# Nanobody design against a plastocyanin/azurin family copper-binding protein

Target, from Pseudomonadota: MLNKSITIFIAFLLSLSASANEMANVSIKKFEFIPKEITVKKGTKIRWTNNEKRQYHNVWFEEQGVPEPDYFFPEEYFEMEFNEVGTFPYRCGPHPKMTGVVIVTD

Starting nanobody, numbered sequentially along the chain: QVQLQESGGGLVQPGGSLRLSCAASGSTFSIDVVGWYRQDPGKGRELVALIKRDGKAQYAGSVKGRFTISRDNAKNTVYLEMSSLKPEDTAVYYCNARPKNFSPDTEEFWGQGTQVTVSS

The two are predicted to dock like this:
């Protein structure tokens, strides 16, 4: 007899194999990263989901010296794990005014 | 001031092939990204494939491995070669042209569309 409320709490504790799937989300819509600024703890995986109807985007940490990544299309996503404390500005390559910031803390 | 003309649509059997063309004319200097979109009746346009001026191409998952986009910059023409066509590929196909960088205020250009019908 596992009811929904008891199962949820115990399952979260017993589901250590579901792992630190701690995932923060940034939505992309109307040429904006939502939220524009996100603060996460070291080790967090962030998923950017393209919620546009027709527009392609990318997430480019240009100031880190990396090459511009491929685009992702509507209903697709991009993920990155952040393992270093710091402040990481980024932008969409084709849309220079589309900017965001990842702040990583301990 | 940019005109796009699609051609090459038609009726084909499942498993068949078609080649779509998108010819650009007018003030084409600023065009960098050309995309193919498709639209079912009553739905919005879905991005199928795009190609940049440097020839790098990207595809929607539903067409990857079956469709190939290419461009001839000297002719201002982009092609979509479609193979292994399925009934779900039935749609009006539209060509779209944009500069490399654009905002919601930046003009983009569309063709009139060409019908692709895949029917057994």
């Amino acid at each position: 007899m596992l009811n929904k409320s008891i199962t949820i709490f115990i399952a979260f504790l017993l589901s250590l194999s579901a792992s630190a799937n701690e995932m923060a989300n940034v939505s992309i819509k109307k040429f904006e990263f939502i939220p524009k600024e996100i603060t996460v703890k070291k080790g967090t995986k962030i998923r950017w989901t393209n919620n546009e109807k027709r527009q392609y985007h990318n997430v480019w940490f240009e100031e880190q010296g990396v090459p511009e990544p491929d685009y992702f299309f509507p209903e697709e996503y991009f993920e990155m794990e952040f393992n270093e404390v710091g402040t990481f500005p980024y932008r969409c390559g084709p849309h220079p005014k589309m900017t965001g910031v990842v702040i990583v803390t301990d | 001031q940019v005109q796009l003309q699609e051609s090459g649509g038609g009726l084909v059997q499942p498993g068949g092939s078609l080649r779509l063309s998108c010819a650009a004319s007018g003030s084409t200097f600023s065009i960098d990204v050309v995309g193919w979109y498709r639209q079912d009746p009553g739905k919005g346009r879905e991005l199928v494939a795009l190609i940049k001026r440097d020839g790098k191409a990207q595809y929607a998952g539903s067409v990857k491995g079956r469709f190939t986009i290419s461009r001839d910059n000297a002719k201002n023409t982009v092609y979509l070669e479609m193979s292994s066509l399925k009934p779900e590929d039935t749609a009006v196909y539209y060509c779209n042209a944009r500069p490399k960088n654009f905002s919601p205020d930046t003009e983009e250009f569309w063709g009139q569309g060409t019908q692709v019908t895949v029917s057994s």

All structures and effects on binding are computed predictions, not measurements.

## 1. Binder positions 50, 52 and 58

Three CDR2 mutations, L to F at position 50, K to H at position 52 and Q to N at position 58, are predicted to impair binding severely. The variant has no reliable pose, and the starting design remains the incumbent. The original residues all touch target Y71, with L50 also against target Y56 and F73, and Q58 hydrogen bonding to the Y71 backbone. A bulkier residue at 50 or a shorter amide at 58 could spoil that fit.

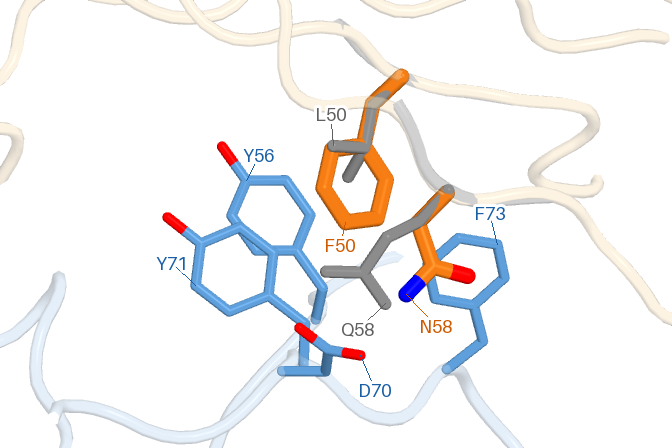
L to F at 50 and Q to N at 58, laid onto the earlier pose near target Y56, D70, Y71 and F73, with old side chains gray, new ones orange and target residues blue. These views use one predicted model apiece and draw its polar contacts as dashes; a bond that most other predictions lack is treated as absent in the text.

## 2. Binder positions 59 and 102

With Y to H at position 59 and F to N at position 102, the variant is predicted to bind better than the incumbent, and both mutations carry forward. In CDR3, N102 trades the phenyl ring's packing on target F31, Y56 and H95 for hydrogen bonds to Y56 and H95, keeping the backbone bond to target P94. These polar contacts may explain the gain, since residue 59 only grazes target F73 in either form.

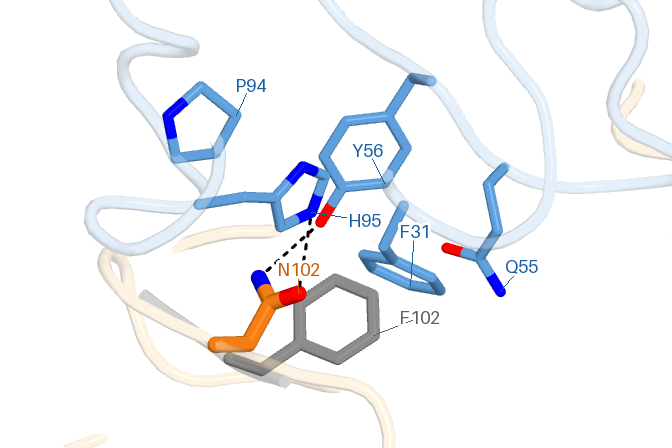
F to N at 102, with target F31, Y56, P94 and H95.

## 3. Binder positions 33 and 102

Combining V to P at position 33 with N to Y at position 102 seems to hurt predicted binding badly. In CDR1, proline rests on target Y56 as valine does. Binder Y102 reaches target F31 but gives up the hydrogen bonds to target Y56, H95 and P94. Losing them with nothing to compensate is a plausible cost, though proline may contribute.

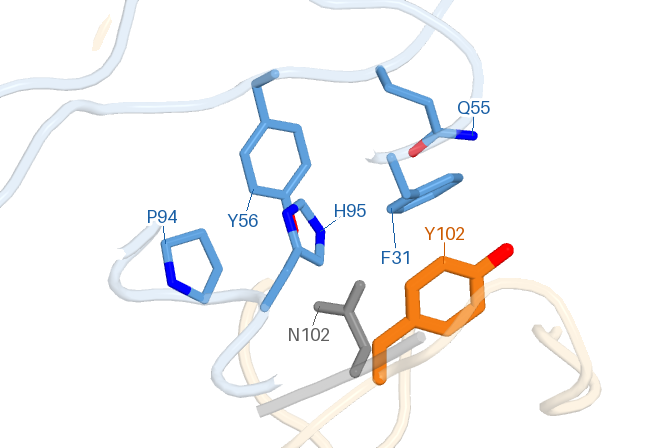
N to Y at 102, with target F31, Y56, P94 and H95.

## 4. Binder positions 50, 102 and 104

Introduced together, L to Y at position 50, N to Q at position 102 and P to R at position 104 are expected to weaken binding greatly. No dependable pose emerges. Tyrosine may crowd leucine's place among the target's aromatic rings, glutamine may overshoot asparagine's partners, and arginine removes a proline that lies against target F31.

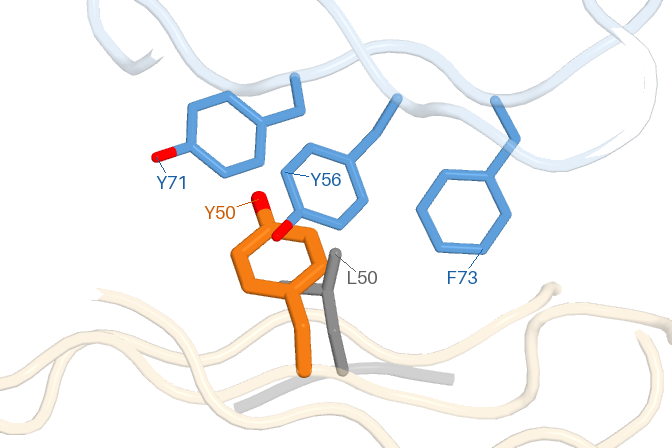
L to Y at 50, with target Y56, Y71 and F73.

## 5. Binder positions 98, 101 and 102

The variant carrying R to E at position 98, N to D at position 101 and N to Y at position 102 binds better in the prediction and becomes the incumbent. Binder R98 sits near the like charge of target R54. E98 removes that repulsion, packs on target Y56 and hydrogen bonds to both Y56 and H95. Binder Y102 lies against target F31 and H95, D101 keeps the contact with target P96, and the unchanged D105 gains a salt bridge to target K97.

Unlike in trial 3, another residue takes over the side-chain hydrogen bonds of N102, which may be why tyrosine is accommodated here.

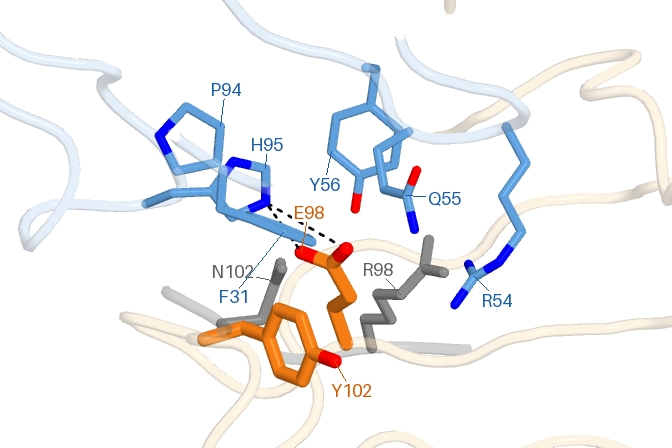
N to Y at 102 and R to E at 98, with target F31, R54, Y56 and H95.

## 6. Binder positions 34, 59 and 96

Making V to M at position 34, H to Y at position 59 and N to W at position 96 seems not to matter for predicted binding, so the incumbent stays. Binder residue 34 has no lasting target contact, and 59 remains marginal. Where N96 only brushes target R54, W96 packs on target Y56, and framework Y37 gains a hydrogen bond to the R54 backbone. The contacts do not explain why these additions bring no net gain.

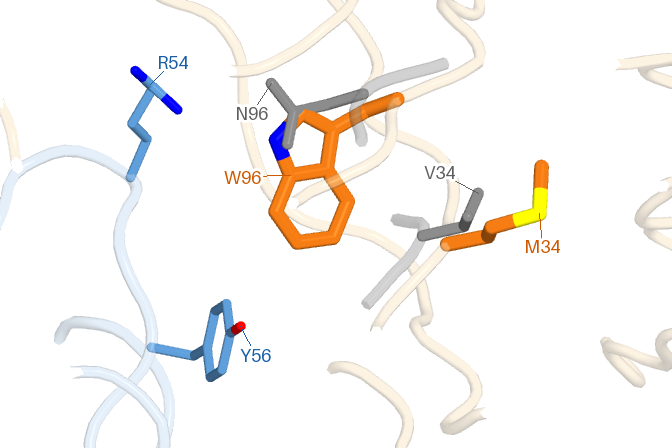
N to W at 96 and V to M at 34, with target R54 and Y56.

## 7. Binder positions 58, 96 and 108

In this binder, Q to K at position 58, N to K at position 96 and E to D at position 108 are predicted to impair binding sharply. K58 forms a salt bridge with target E76 but loses the bond to the target Y71 backbone, while K96 hardly reaches target Q55. The shorter D108 lets go of target R54. The links from binder E98 to target H95 and binder D105 to target K97 also vanish. One new ion pair apparently cannot offset these losses.

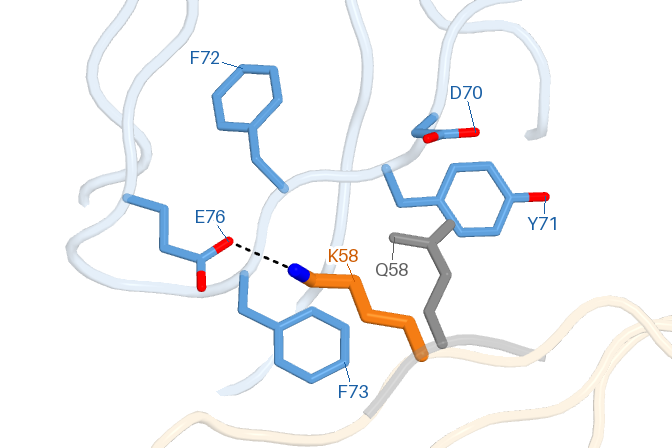
Q to K at 58, with target D70, Y71, F73 and E76.

## 8. Binder positions 33 and 108

Next to the incumbent, the variant with V to P at position 33 and E to D at position 108 is modelled to bind worse. P33 still meets target Y56, D108 keeps the salt bridge to target R54 this time, and binder E98 adds a hydrogen bond to target Q55. The contacts offer no clear reason for the decline.

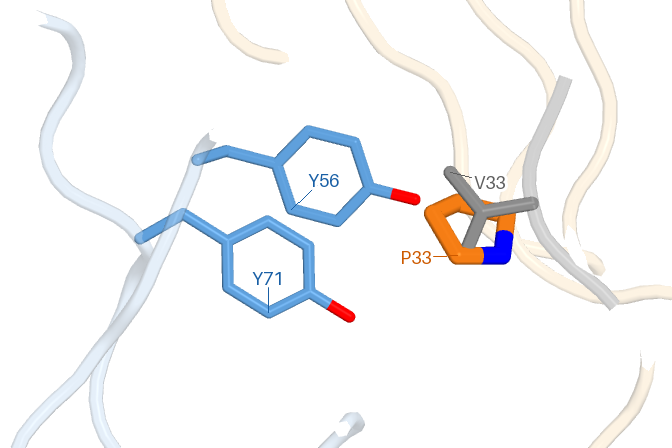
V to P at 33, with target Y56 and Y71.

## 9. Binder positions 102 and 103

Pairing Y to P at position 102 with S to G at position 103 appears very damaging to predicted binding. P102 touches target H95 but no longer F31, which G103 only skims. Binder E98 loses its bond to target H95, and binder D105 its bridge to target K97. Both mutations alter backbone preferences, so a reshaped CDR3 could explain the losses at unchanged residues.

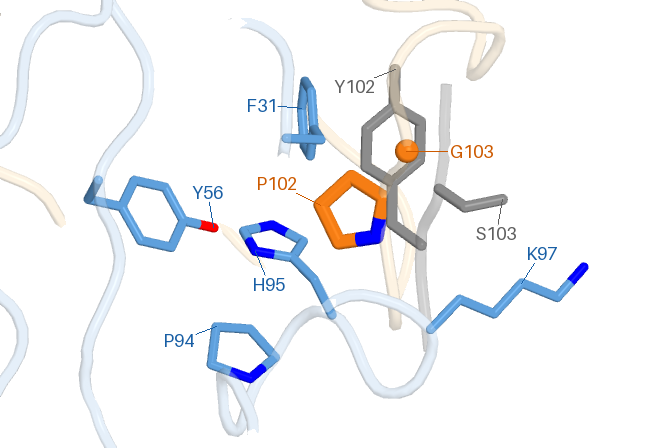
Y to P at 102 and S to G at 103, with target F31, H95 and K97.

## 10. Binder positions 52 and 102

Introducing K to L at position 52 and Y to P at position 102 is computed to impair binding heavily. Leucine packs on target Y71 as lysine does. P102 again misses target F31, the same links to target H95 and K97 break, and binder E98 also stops packing on target Y56. The repeated pattern points toward the mutation at 102.

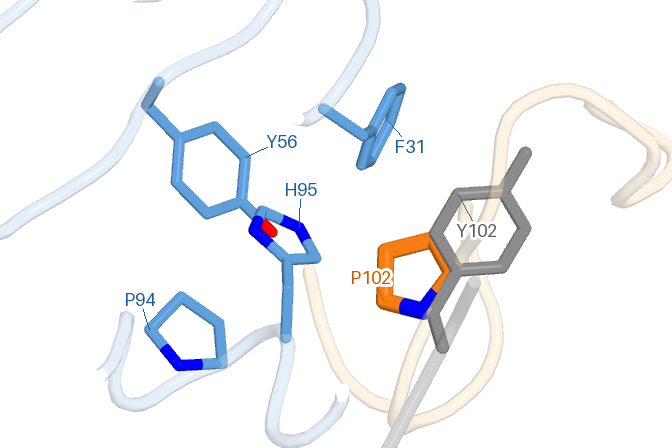
Y to P at 102, with target F31, Y56, P94 and H95.

## 11. Binder positions 52, 101 and 105

With K to W at position 52, D to S at position 101 and D to T at position 105, the variant is expected to bind far worse than the incumbent. Its placement is too uncertain to show new contacts. Tryptophan may be too large beside target Y71. The other mutations remove two negative charges, from the binder residues that contact target P96 and pair with target K97.

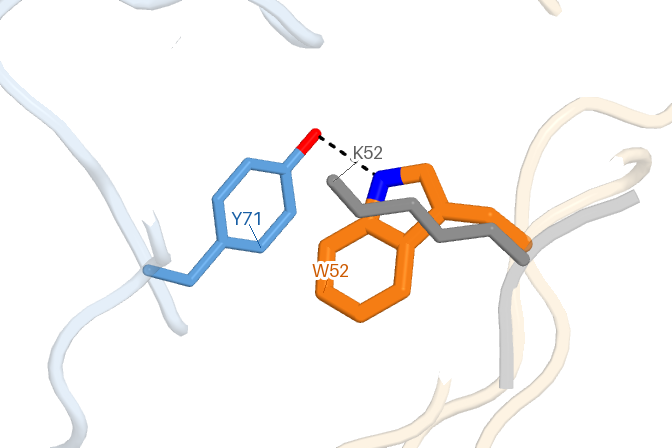
K to W at 52, with target Y71.

## 12. Binder positions 33, 50 and 104

The set of V to T at position 33, L to D at position 50 and P to R at position 104 seems to hurt predicted binding greatly. It yields no trustworthy pose. All three replace nonpolar side chains that touch target rings with polar or charged ones. Burying aspartate among target Y56, Y71 and F73 looks especially costly, although this trial cannot separate the effects.

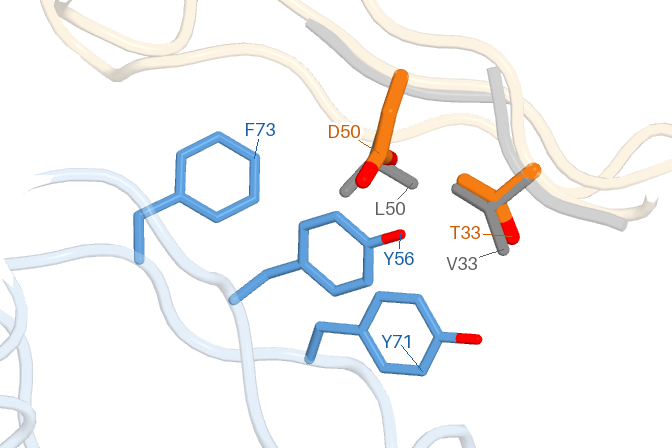
L to D at 50 and V to T at 33, laid onto the earlier pose near target Y56, Y71 and F73.

## 13. Binder positions 102, 103 and 108

Together, Y to A at position 102, S to Y at position 103 and E to G at position 108 are predicted to weaken binding markedly. A102 leaves target F31 and only grazes P94 and H95, while G108 cannot pair with target R54. Y103 gains packing on target K97, but binder D105 loses its bridge there. Binder E98 loses its packing on target Y56 and its bond to H95, suggesting again that Y102 helps position it.

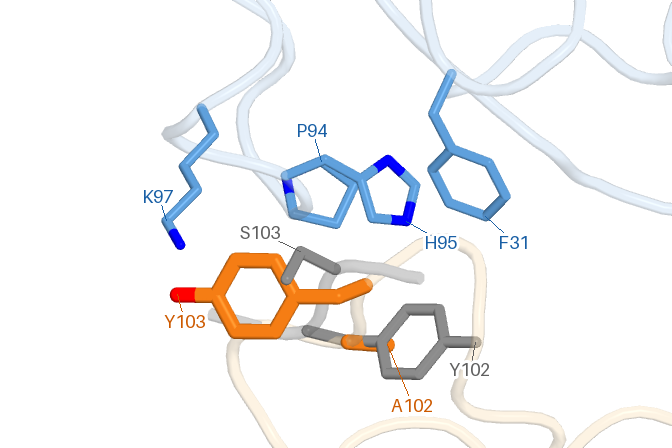
Y to A at 102 and S to Y at 103, with target F31, P94, H95 and K97.

## 14. Binder positions 33, 96 and 107

The variant with V to P at position 33, N to W at position 96 and E to D at position 107 is predicted to bind better, and all three mutations enter the incumbent. P33 keeps the contact with target Y56, and W96 adds another. Binder Y37 bonds to the target R54 backbone and binder E98 gains packing on target H95, although binder D105 releases target K97. Residue 107 has no stable target contact in either form.

Closer packing around target Y56 and H95 may explain the gain. However, W96 appears in a neutral variant and P33 in two poorer ones, so the credit belongs to the combination.

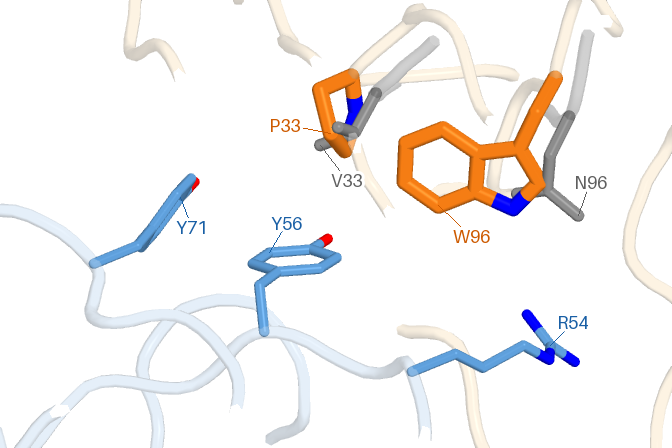
V to P at 33 and N to W at 96, with target R54, Y56 and Y71.

## 15. Binder positions 58, 98 and 103

Changing Q to Y at position 58, E to V at position 98 and S to F at position 103 looks highly detrimental to predicted binding. Y58 covers the same target residues as glutamine but lacks the backbone bond to Y71. V98 cannot hydrogen bond through its side chain and scarcely meets target Y56. F103 gains packing on target K97, while binder D101 and W110 come away from target P96 and R54. The missing hydrogen bonds are a likely cost.

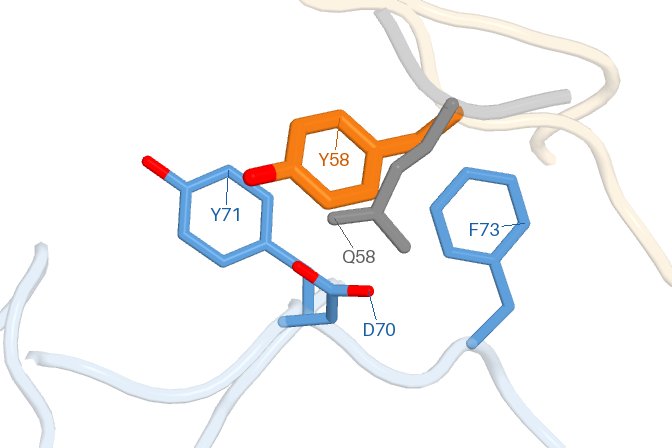
Q to Y at 58, with target D70, Y71 and F73.

## 16. Binder positions 96 and 102

Reverting W to N at position 96 while introducing Y to I at position 102 is modelled to impair binding severely. N96 has no consistent target contact, and the bond from binder Y37 to target R54 disappears. I102 keeps target F31 but loses H95. Binder E98 and D101 stop packing on target H95 and P96, though binder P104 picks up target K30. Removing two aromatic side chains seems to loosen CDR3 broadly.

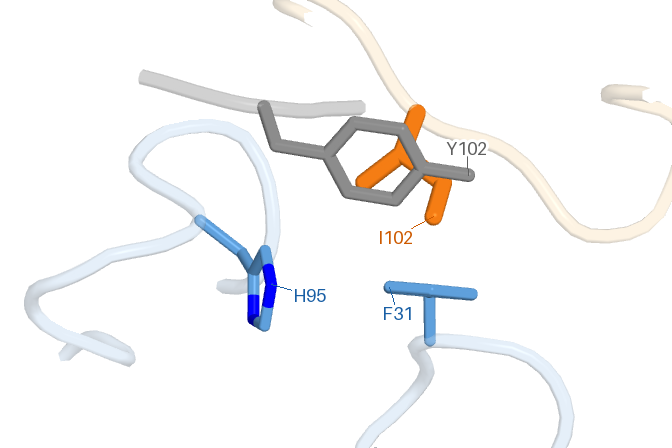
Y to I at 102, with the old binder laid onto the new pose near target F31 and H95.

## 17. Binder positions 59 and 98

Compared with the incumbent, the variant with H to Y at position 59 and E to N at position 98 is expected to bind much worse. Y59 makes only glancing contact with target F73 and E76. The shorter, neutral N98 keeps the hydrogen bond to target Y56 but loses the one to H95 and the packing on both. Since Y59 is also present in the neutral trial 6, position 98 is the likelier cause.

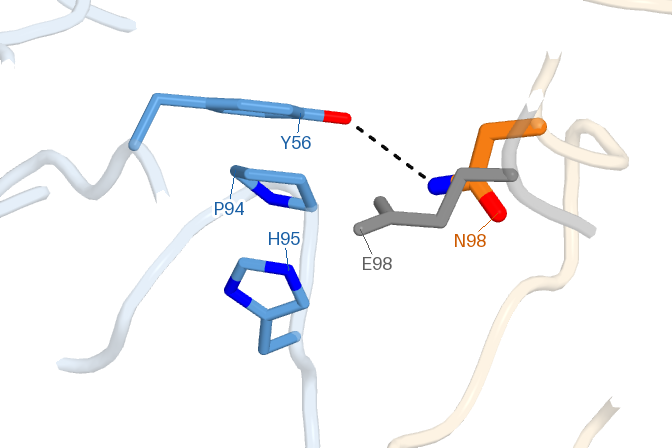
E to N at 98, with target Y56, P94 and H95.

## 18. Binder positions 58 and 103

Combining Q to Y at position 58 with S to N at position 103 seems to hurt predicted binding a great deal. Y58 loses both the bond to the target Y71 backbone and the packing on target F73. Residue 103 stays at the fringe of target K97. Binder E98 gains a bond to target Q55 but stops packing on H95. The lost contacts at 58 are the more direct explanation.

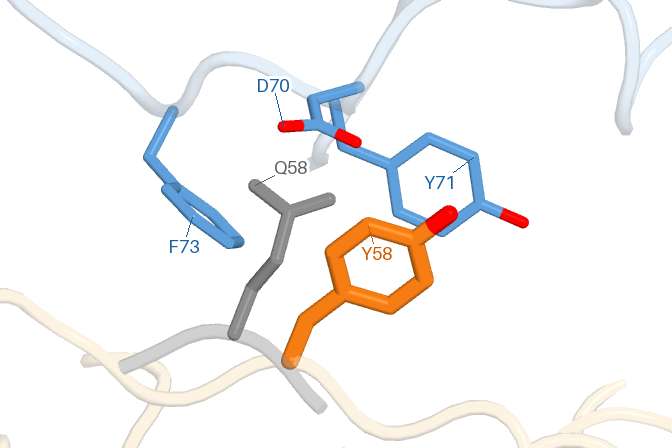
Q to Y at 58, with target D70, Y71 and F73.

## The best design and what the target wants

The incumbent from trial 14 is best overall, with a confidently modelled interface and far better predicted binding than the start. Its changed residues are P33, H59, W96, E98, D101, Y102 and D107.

Final nanobody: QVQLQESGGGLVQPGGSLRLSCAASGSTFSIDPVGWYRQDPGKGRELVALIKRDGKAQHAGSVKGRFTISRDNAKNTVYLEMSSLKPEDTAVYYCWAEPKDYSPDTDEFWGQGTQVTVSS

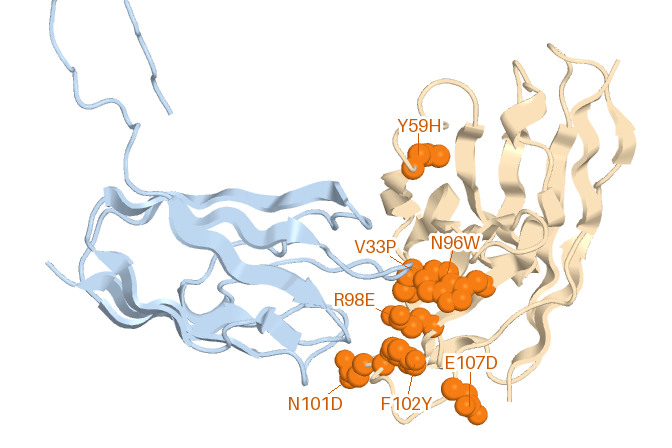
The final complex, with the target pale blue, the binder pale orange and side chains that differ from the start as orange spheres.

Every trial combines mutations, so preferences at single positions are inferences. Against target Y56, Y71 and F73, the predictions favor keeping binder L50, K52 and Q58, supported by L47 and A60. Position 50 appears to need a medium aliphatic side chain, since every variant with a ring or an acid there loses a reliable pose. Position 58 appears to need glutamine's reach to the target Y71 backbone.

At target Y56 and H95, the predictions favor binder E98, an acid long enough to hydrogen bond to both, with P33 and W96 packing on Y56. Alongside E98, they favor Y102, whose ring spans target F31 and H95. Binder P104 adds nonpolar contact with F31, and D101 rests on target P96. Target R54 is best met by a salt bridge from binder E108, with packing from Y37 and W110.

The predictions argue against positive charge near target R54, shorter side chains at binder positions 98 and 108, and proline, alanine or isoleucine at 102. Contacts at the edge look less valuable: gains at target E76 or K97 do not rescue variants that lose central contacts, and the best design has no salt bridge to either.